# Reading a minibinder interface, mutation by mutation

The target is a DUF3052 domain-containing protein from Clostridiaceae, or possibly one domain of it: MELLKKLKRKSQGQLVLLDLPELLEPLRKEFEDILSVENSLKEDKADFILAFFHTQEEIREKVPFIMEKVHADTLLWVSYPKKSSRKVSSDITRDKGWEIFGEYGYEPVSQISISEDYSALRFRPLKNIRSFRRNEEMILSEEGRKRSKGERGE

The starting design is a 64-residue minibinder: MSEEERQRRLAEYEERMEDIDEANFRLLRRHGLNPSDGPSTEVSARIWAGYLREAAEAYERYLQ

Predicted structure:
């Protein structure tokens, strides 16, 4: 299954699959052919989570419960509708709606396509994110942008 | 080289590539760039050039 490789699954034998859209229901059977699939959070922390969201409100409501079941090595993926989807609309984008993860010290580290209609982001603890590359000129440009906190709109 | 040593070197390479991929994603995102757009601007071209250099170095280390 190509999607599991994109999700960086290695040794995880169970997937906690939360709120899979009906549009993607065939994906459930593909996962079940390879892994144990659980459709809800349980008492124990999970090693592998893929959760679907359609609104920023859902993210704010559900993420705290998800994070109760996450450990530092959890393979954590969150999925949302693509802007290009003609079938599903959303107020979430790659860069909007995920701010709550910052409160837990988590950052997005990867993006993949789940399907024609859904993208996914991987989140990891900031302390697990390794050193940046030696593109210091690019980093300085980013710092130059940041020095103007007068870029209001906040 | 033993099979065990070969497996260890492969695991090290794959771990290094994951770090390189993640650093590249974060750098692109900090600049408001989408990875799917590739090296379409001067800034993105510089980022992708750095990525390619690091990936090549990782692969050469793996090959010895």

The site combines a target strand running through P108 to Q111, neighboring R122 and R124, a loop bearing R94 and D95, and a helical stretch around F132. The binder meets it mainly with helix 1, placing F25 on the strand and charged side chains on either side.

Every structure and outcome here is a computed prediction, and none comes from an experiment. Each step mutates the binder and is judged against the template, the best design so far.

## Step 1. E54R

What happens when a glutamate in helix 2 becomes arginine?

Prediction: Computed binding goes down sharply. Binder E54 only grazes target R134, and the variant cannot be placed reliably. Putting a positive charge near that arginine may be unfavorable in this setting.

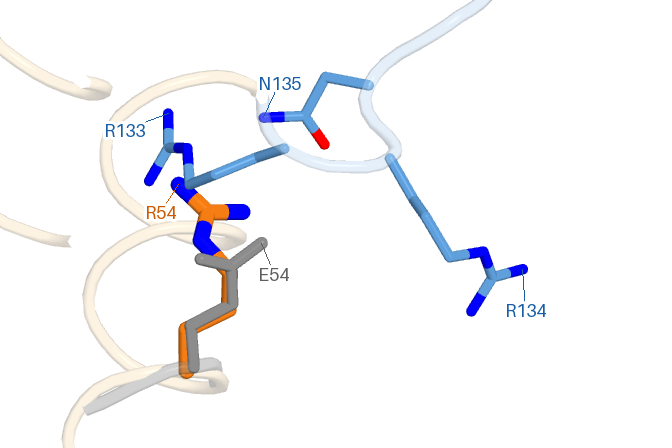
E54R on the template's pose near target R133, R134 and N135, with the old side chain gray, the new one orange and target residues blue. Only one of the repeated predictions is pictured each time, with dashes for its possible hydrogen bonds; the discussion ignores those that don't recur across predictions.

## Step 2. E22A and N24I

How do two nonpolar substitutions in helix 1 fare?

Prediction: The modelled interaction gets weaker. Binder E22 rests against target V109 and forms salt bridges with R122 and R124, which alanine cannot do. N24 has no regular partner. With the variant's position uncertain, neither mutation can be singled out.

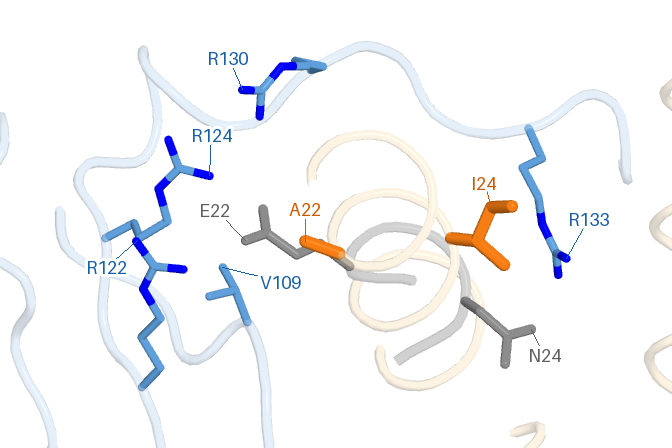
E22A and N24I on the template's pose, with target V109, R122 and R124.

## Step 3. E15D, D19Q and E54R

What if E54R comes with two polar changes in helix 1?

Prediction: The result is a predicted loss. Binder E15 and D19 make no lasting target contact, and no dependable pose emerges. The loss is milder than with E54R alone, for reasons the contacts do not reveal.

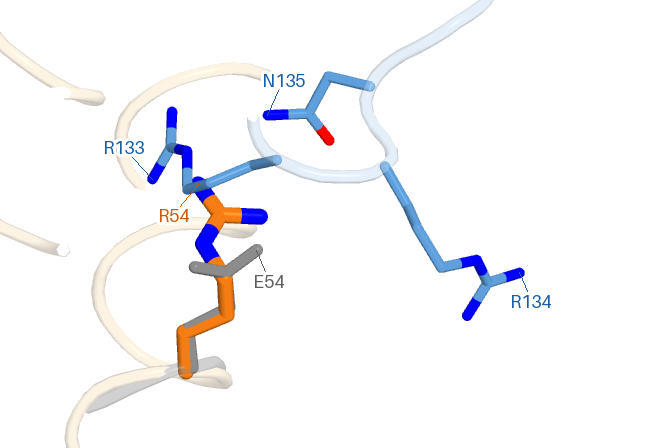
E54R on the template's pose beside target R133, R134 and N135.

## Step 4. E15R and E22K

Suppose two glutamates in helix 1 turn positive. What follows?

Prediction: The predicted loss is large. Lysine at binder position 22 would face target R122 and R124, plausibly replacing attraction with repulsion. E15R may contribute too, and the variant has no settled pose to check.

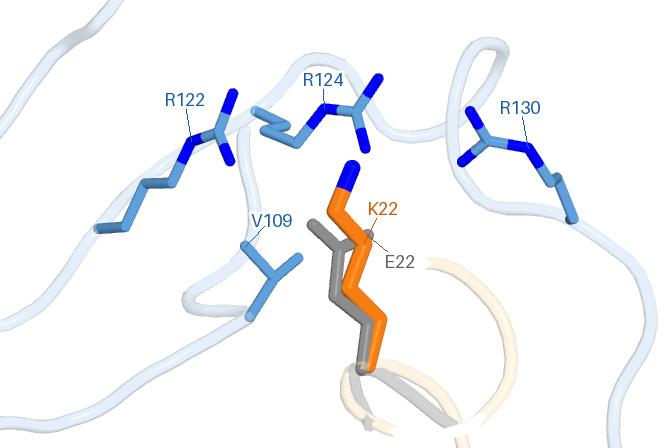
E22K on the template's pose, with target V109, R122, R124 and R130.

## Step 5. E15H, R46V and R53E

What comes of replacing one charged residue in helix 1 and two in helix 2?

Prediction: Computed binding goes down. None of these binder positions consistently touches the target, yet the docking becomes uncertain. The contacts offer no explanation.

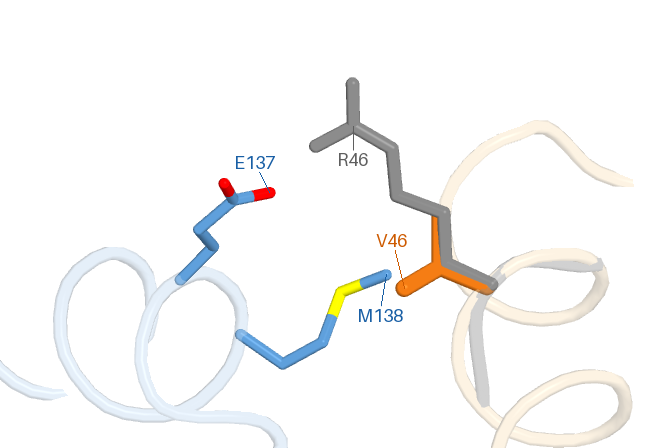
R46V on the template's pose near target E137 and M138.

## Step 6. F25H, R29M and R30A

How does the binder respond to three changes late in helix 1?

Prediction: The modelled interaction gets much weaker, with no trustworthy pose. Binder F25 covers target P108 through Q111, and the more polar histidine may suit that surface poorly. However, R29M also removes a salt bridge to target D95, and R30A ends a faint touch on target F132 and E142.

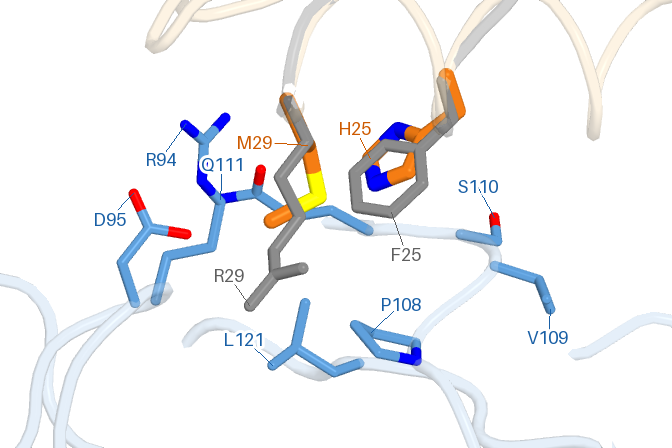
F25H and R29M on the template's pose, with target R94, D95 and P108 through Q111.

## Step 7. R46F

What does an aromatic ring do at this helix 2 position?

Prediction: It brings a predicted loss. Binder R46 has no steady partner, and the phenylalanine variant finds no clear placement. Contacts leave this unexplained.

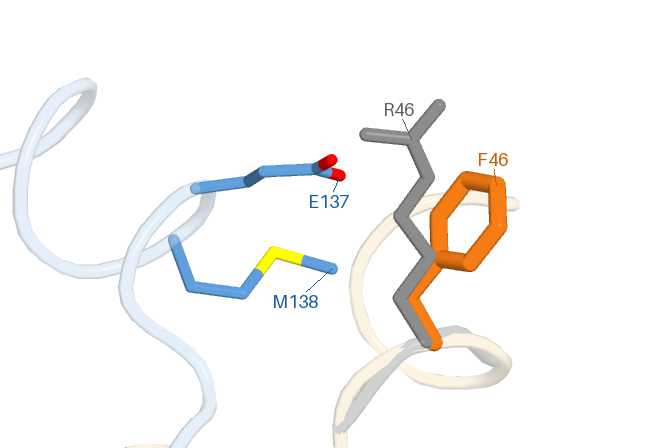
R46F on the template's pose beside target E137 and M138.

## Step 8. D19Q, R29Y and E54R

What happens when D19Q and E54R are joined by a tyrosine in helix 1?

Prediction: Computed binding goes up, and this design becomes the template. Binder R29 paired with target D95 but sat close to the like-charged R94. Y29 instead hydrogen-bonds to the backbone of R94 and lies against R94 and P108. The pose shifts, with binder Q19 reaching target R130 and binder I20 and R54 meeting target F132.

Relief of repulsion by tyrosine is an attractive explanation, since the other two mutations appear in the predicted loss of step 3. No variant tests R29Y alone, though.

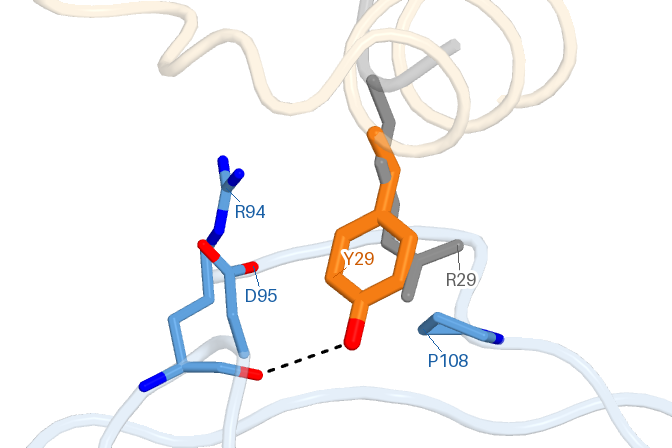
R29Y with target R94, D95 and P108.

## Step 9. E18D and R53Y

How does a shorter acid in helix 1 fare alongside a tyrosine in helix 2?

Prediction: The modelled interaction gets weaker. Binder E18 forms salt bridges with target K10, R122 and R124, whereas D18 pairs with K8 in a shifted pose. Binder L27 also loses target E136, and position 53 stays out of contact. Aspartate may be too short for the original partners, although R53Y could share the blame.

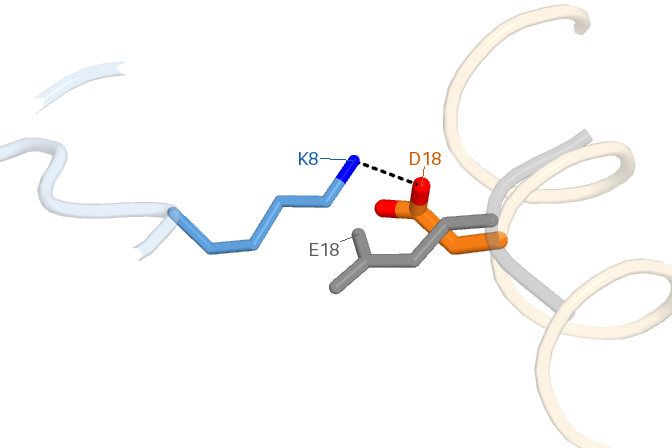
E18D with target K8, the earlier binder laid onto the new pose.

## Step 10. E15Q, R16Y and Q19R

What follows from three changes near the middle of helix 1?

Prediction: Computed binding drops steeply. In the template, binder R16 touches target F132 and Q19 touches target R130. R19 might be repelled by R130, but the variant's placement is too uncertain to separate the mutations.

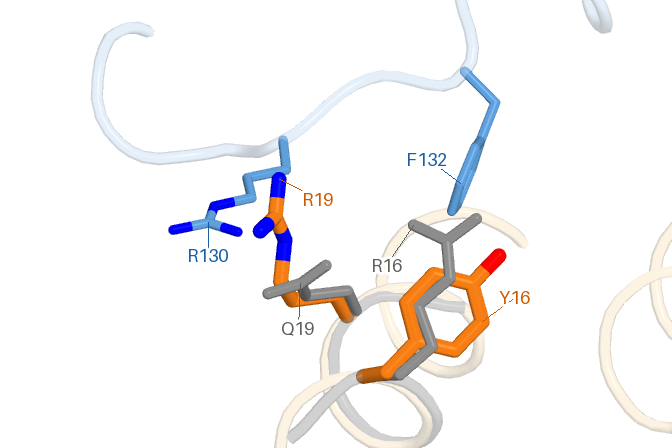
Q19R and R16Y on the template's pose, with target R130 and F132.

## Step 11. E18G, Q19N and F25L

What if three helix 1 side chains get smaller?

Prediction: A large predicted loss follows, and the pose is unresolved. Glycine gives up the salt bridges of binder E18 and tends to destabilize helices. Asparagine has less reach toward target R130, and leucine offers less surface than F25 to target P108 through Q111 and L121. Any of these could matter.

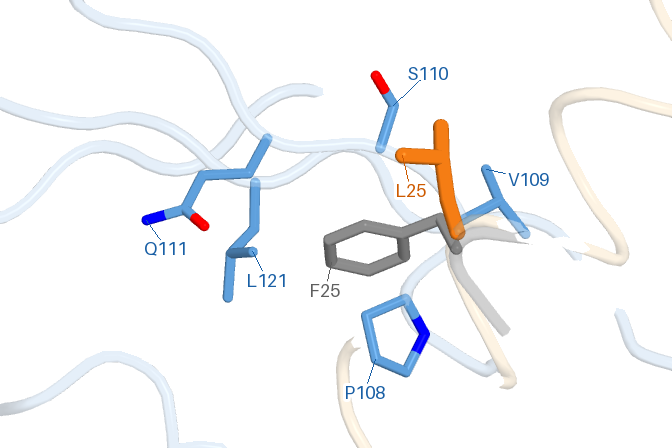
F25L on the template's pose, with target P108 through Q111 and L121.

## Step 12. E22A and R26I

How does E22A fare when paired with an isoleucine one helical turn away?

Prediction: The modelled interaction gets much stronger, giving a new template. Binder E22 gives up salt bridges to target R122 and R124, and R26 gives up one to target E107. In exchange, A22 nestles against target V109 and I129, while I26 meets E107, V109 and F132. Binder Q19 gains hydrogen bonds to the backbone of target N128 and R130. Binder L27 now touches target F132, as I20 and R54 leave it.

Close nonpolar packing appears to suit this patch better than the charged pair. Credit goes to the combination: E22A is also part of step 2's predicted loss, so context probably matters.

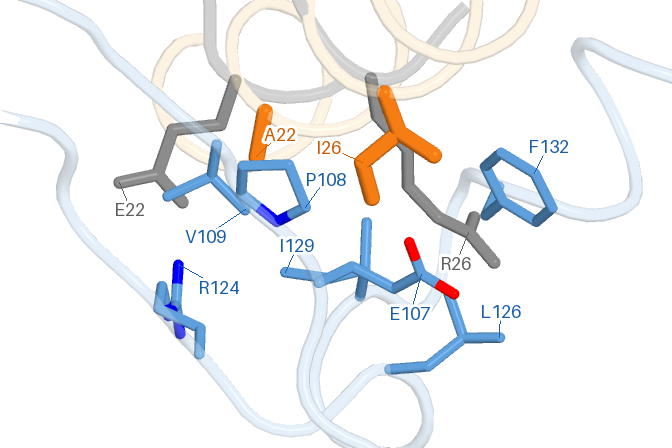
R26I and E22A with target E107, V109, R124, I129 and F132.

## Step 13. I20R, A22V and R30W

What do three larger side chains do to helix 1?

Prediction: Computed binding goes down a long way, leaving no reliable pose. Valine may crowd the space binder A22 occupies against target V109 and I129. Tryptophan cannot keep the salt bridges from binder R30 to target E107 and E136. I20 has no steady contact to lose, and the individual effects remain unknown.

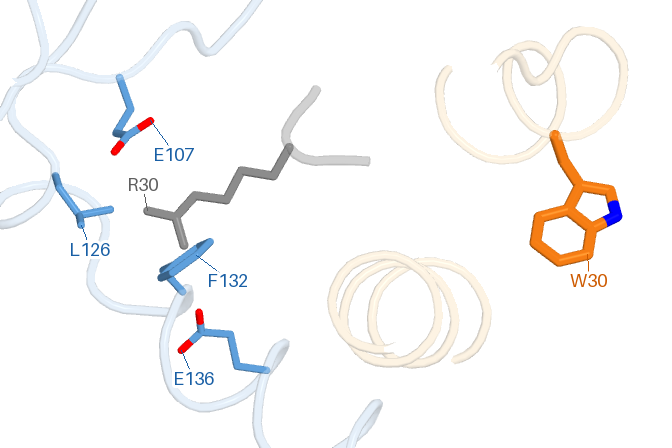
R30W on the template's pose, with target E107, L126, F132 and E136.

## Step 14. R16Y, F25Y and R30N

What is the effect of two tyrosines and an asparagine in helix 1?

Prediction: They produce a large predicted loss. Binder R16 no longer has a regular partner, but F25Y adds a hydroxyl to the ring lying on the target strand, and R30N removes the charge facing target E107 and E136. Either could hurt, and the modelling yields no firm arrangement to decide between them.

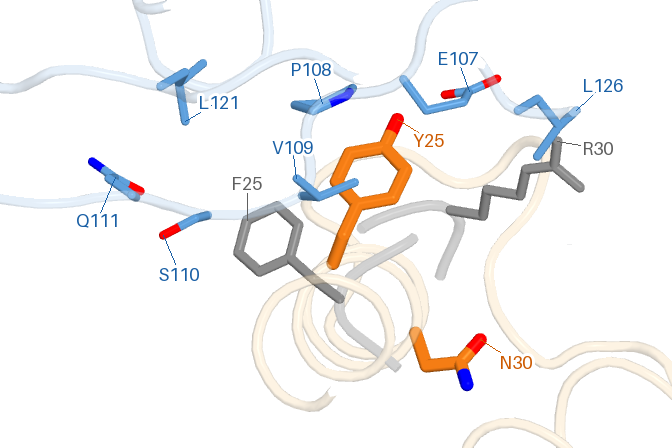
F25Y and R30N with target E107, P108 through Q111 and L121.

## Step 15. E60R

What about a charge reversal near the end of helix 2?

Prediction: This is a predicted gain, and the variant becomes the template. Neither side chain holds a target contact, and binder Q19 even loses some packing against target R130. The contacts do not explain the gain. An effect on the binder's own helix or overall charge is possible.

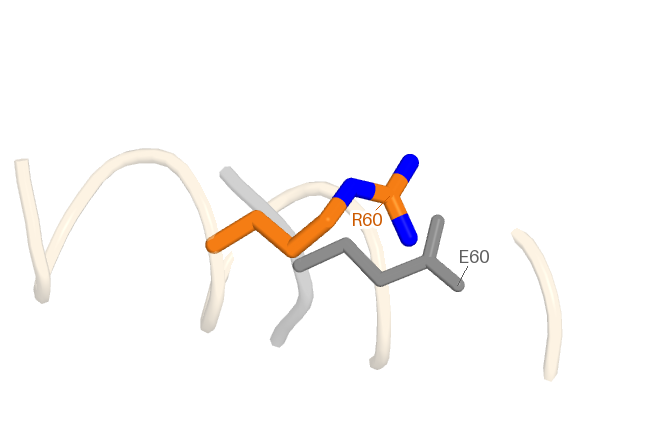
E60R, with no target residue close enough to draw.

## Step 16. Y29F and R30V

What happens when two neighbors in helix 1 become more hydrophobic?

Prediction: The modelled interaction gets far weaker, and its geometry is uncertain. Phenylalanine lacks the hydroxyl with which binder Y29 can bond to the backbone of target R94. Valine cannot replace the salt bridge from binder R30 to target E107. The two costs cannot be told apart.

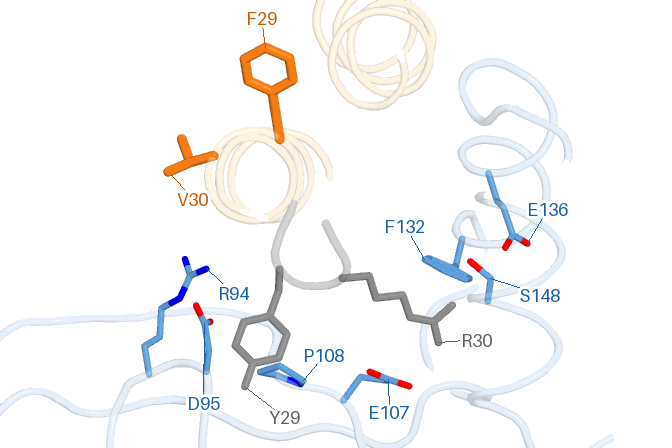
Y29F and R30V on the template's pose, with target R94, D95, E107, P108 and F132.

## Step 17. R30E

What if only the charge at position 30 is reversed?

Prediction: Computed binding falls sharply. Binder R30 pairs with target E107 and leans on F132, whereas E30 pairs with target R133 in a shifted pose. Binder I26 and L27 lose target F132, and Q19 loses its backbone bond to target R130. New contacts, from binder I26 to target I129 and binder R54 to target E136, do not compensate. This single mutation suggests that R30 helps hold the helix in register.

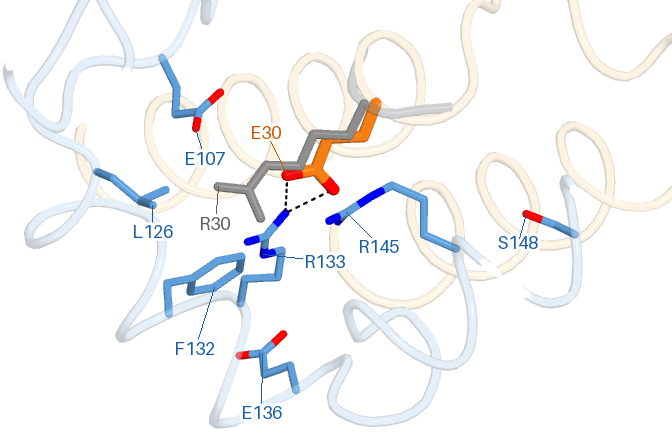
R30E with target E107, F132, R133 and E136.

## Step 18. R30M and L33I

How does methionine in helix 1 fare with isoleucine in the following loop?

Prediction: The predicted loss is large. The pose shifts, and neither new residue keeps a steady contact. Gone are the links from binder R30 to target E107 and F132, from the L33 backbone to target R94, and from L27 to target E136. This fits a need for arginine at 30, though L33I may contribute.

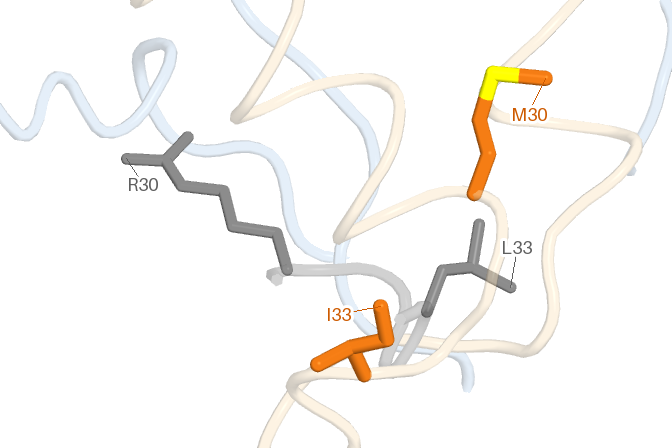
R30M and L33I, the earlier binder laid onto the new pose, with no target residue near enough to draw.

## Step 19. I26V

What difference does one carbon make at this helix 1 position?

Prediction: The modelled interaction gets weaker. Binder V26 still touches target E107 and F132 but no longer reaches V109. Isoleucine's extra length probably lets it span the patch.

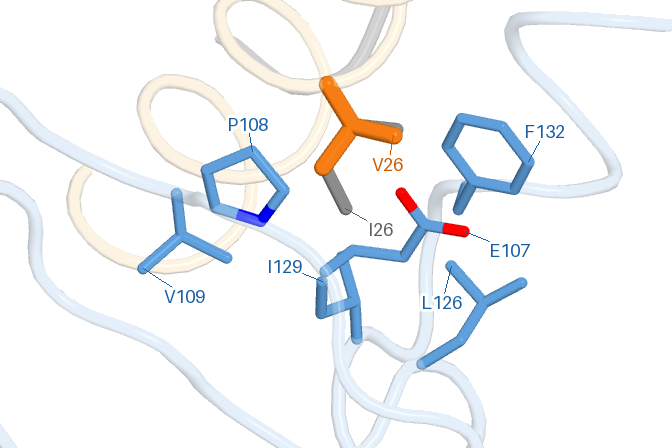
I26V with target E107, V109, I129 and F132.

## What this target wants

The best design is the template from step 15: MSEEERQRRLAEYEERMEQIDAANFILLYRHGLNPSDGPSTEVSARIWAGYLRRAAEAYRRYLQ

It carries D19Q, E22A, R26I, R29Y, E54R and E60R. Its computed binding is far stronger than the starting design's, and its interface is confidently modelled.

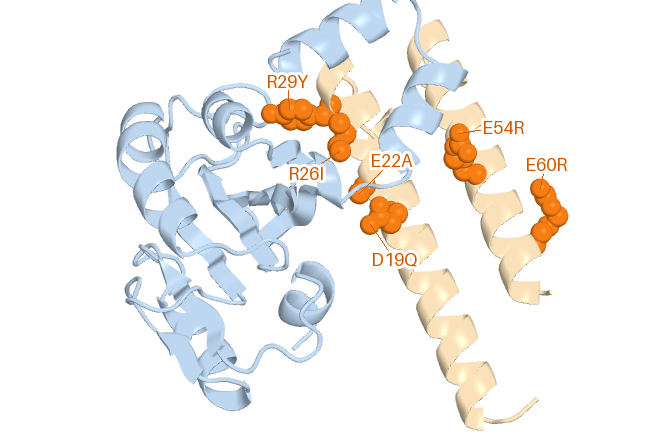
The final complex, with the target pale blue, the binder pale orange and side chains that differ from the start as orange spheres.

The predictions favor a nonpolar center on binder helix 1. F25 covers target P108 through Q111 and L121, a small A22 fits against V109 and I129, and I26 spans V109 and F132. Binder A23 and L27 add packing on target F132.

Around that center, they favor well-placed polar groups. Binder E18 pairs with target R122, and R30 with target E107. Binder Q19 bonds to the backbone of target N128 and R130, while Y29 and the L33 backbone hold target R94. In helix 2, R54 touches target N135 but is disfavored alone on the starting design, and R60 helps without an evident contact.

Single mutations argue most directly against an acid at 30, valine at 26 and phenylalanine at 46. Combined mutations suggest, less certainly, avoiding shorter residues at 18, lysine or valine at 22, and replacements for F25, Y29 or R30.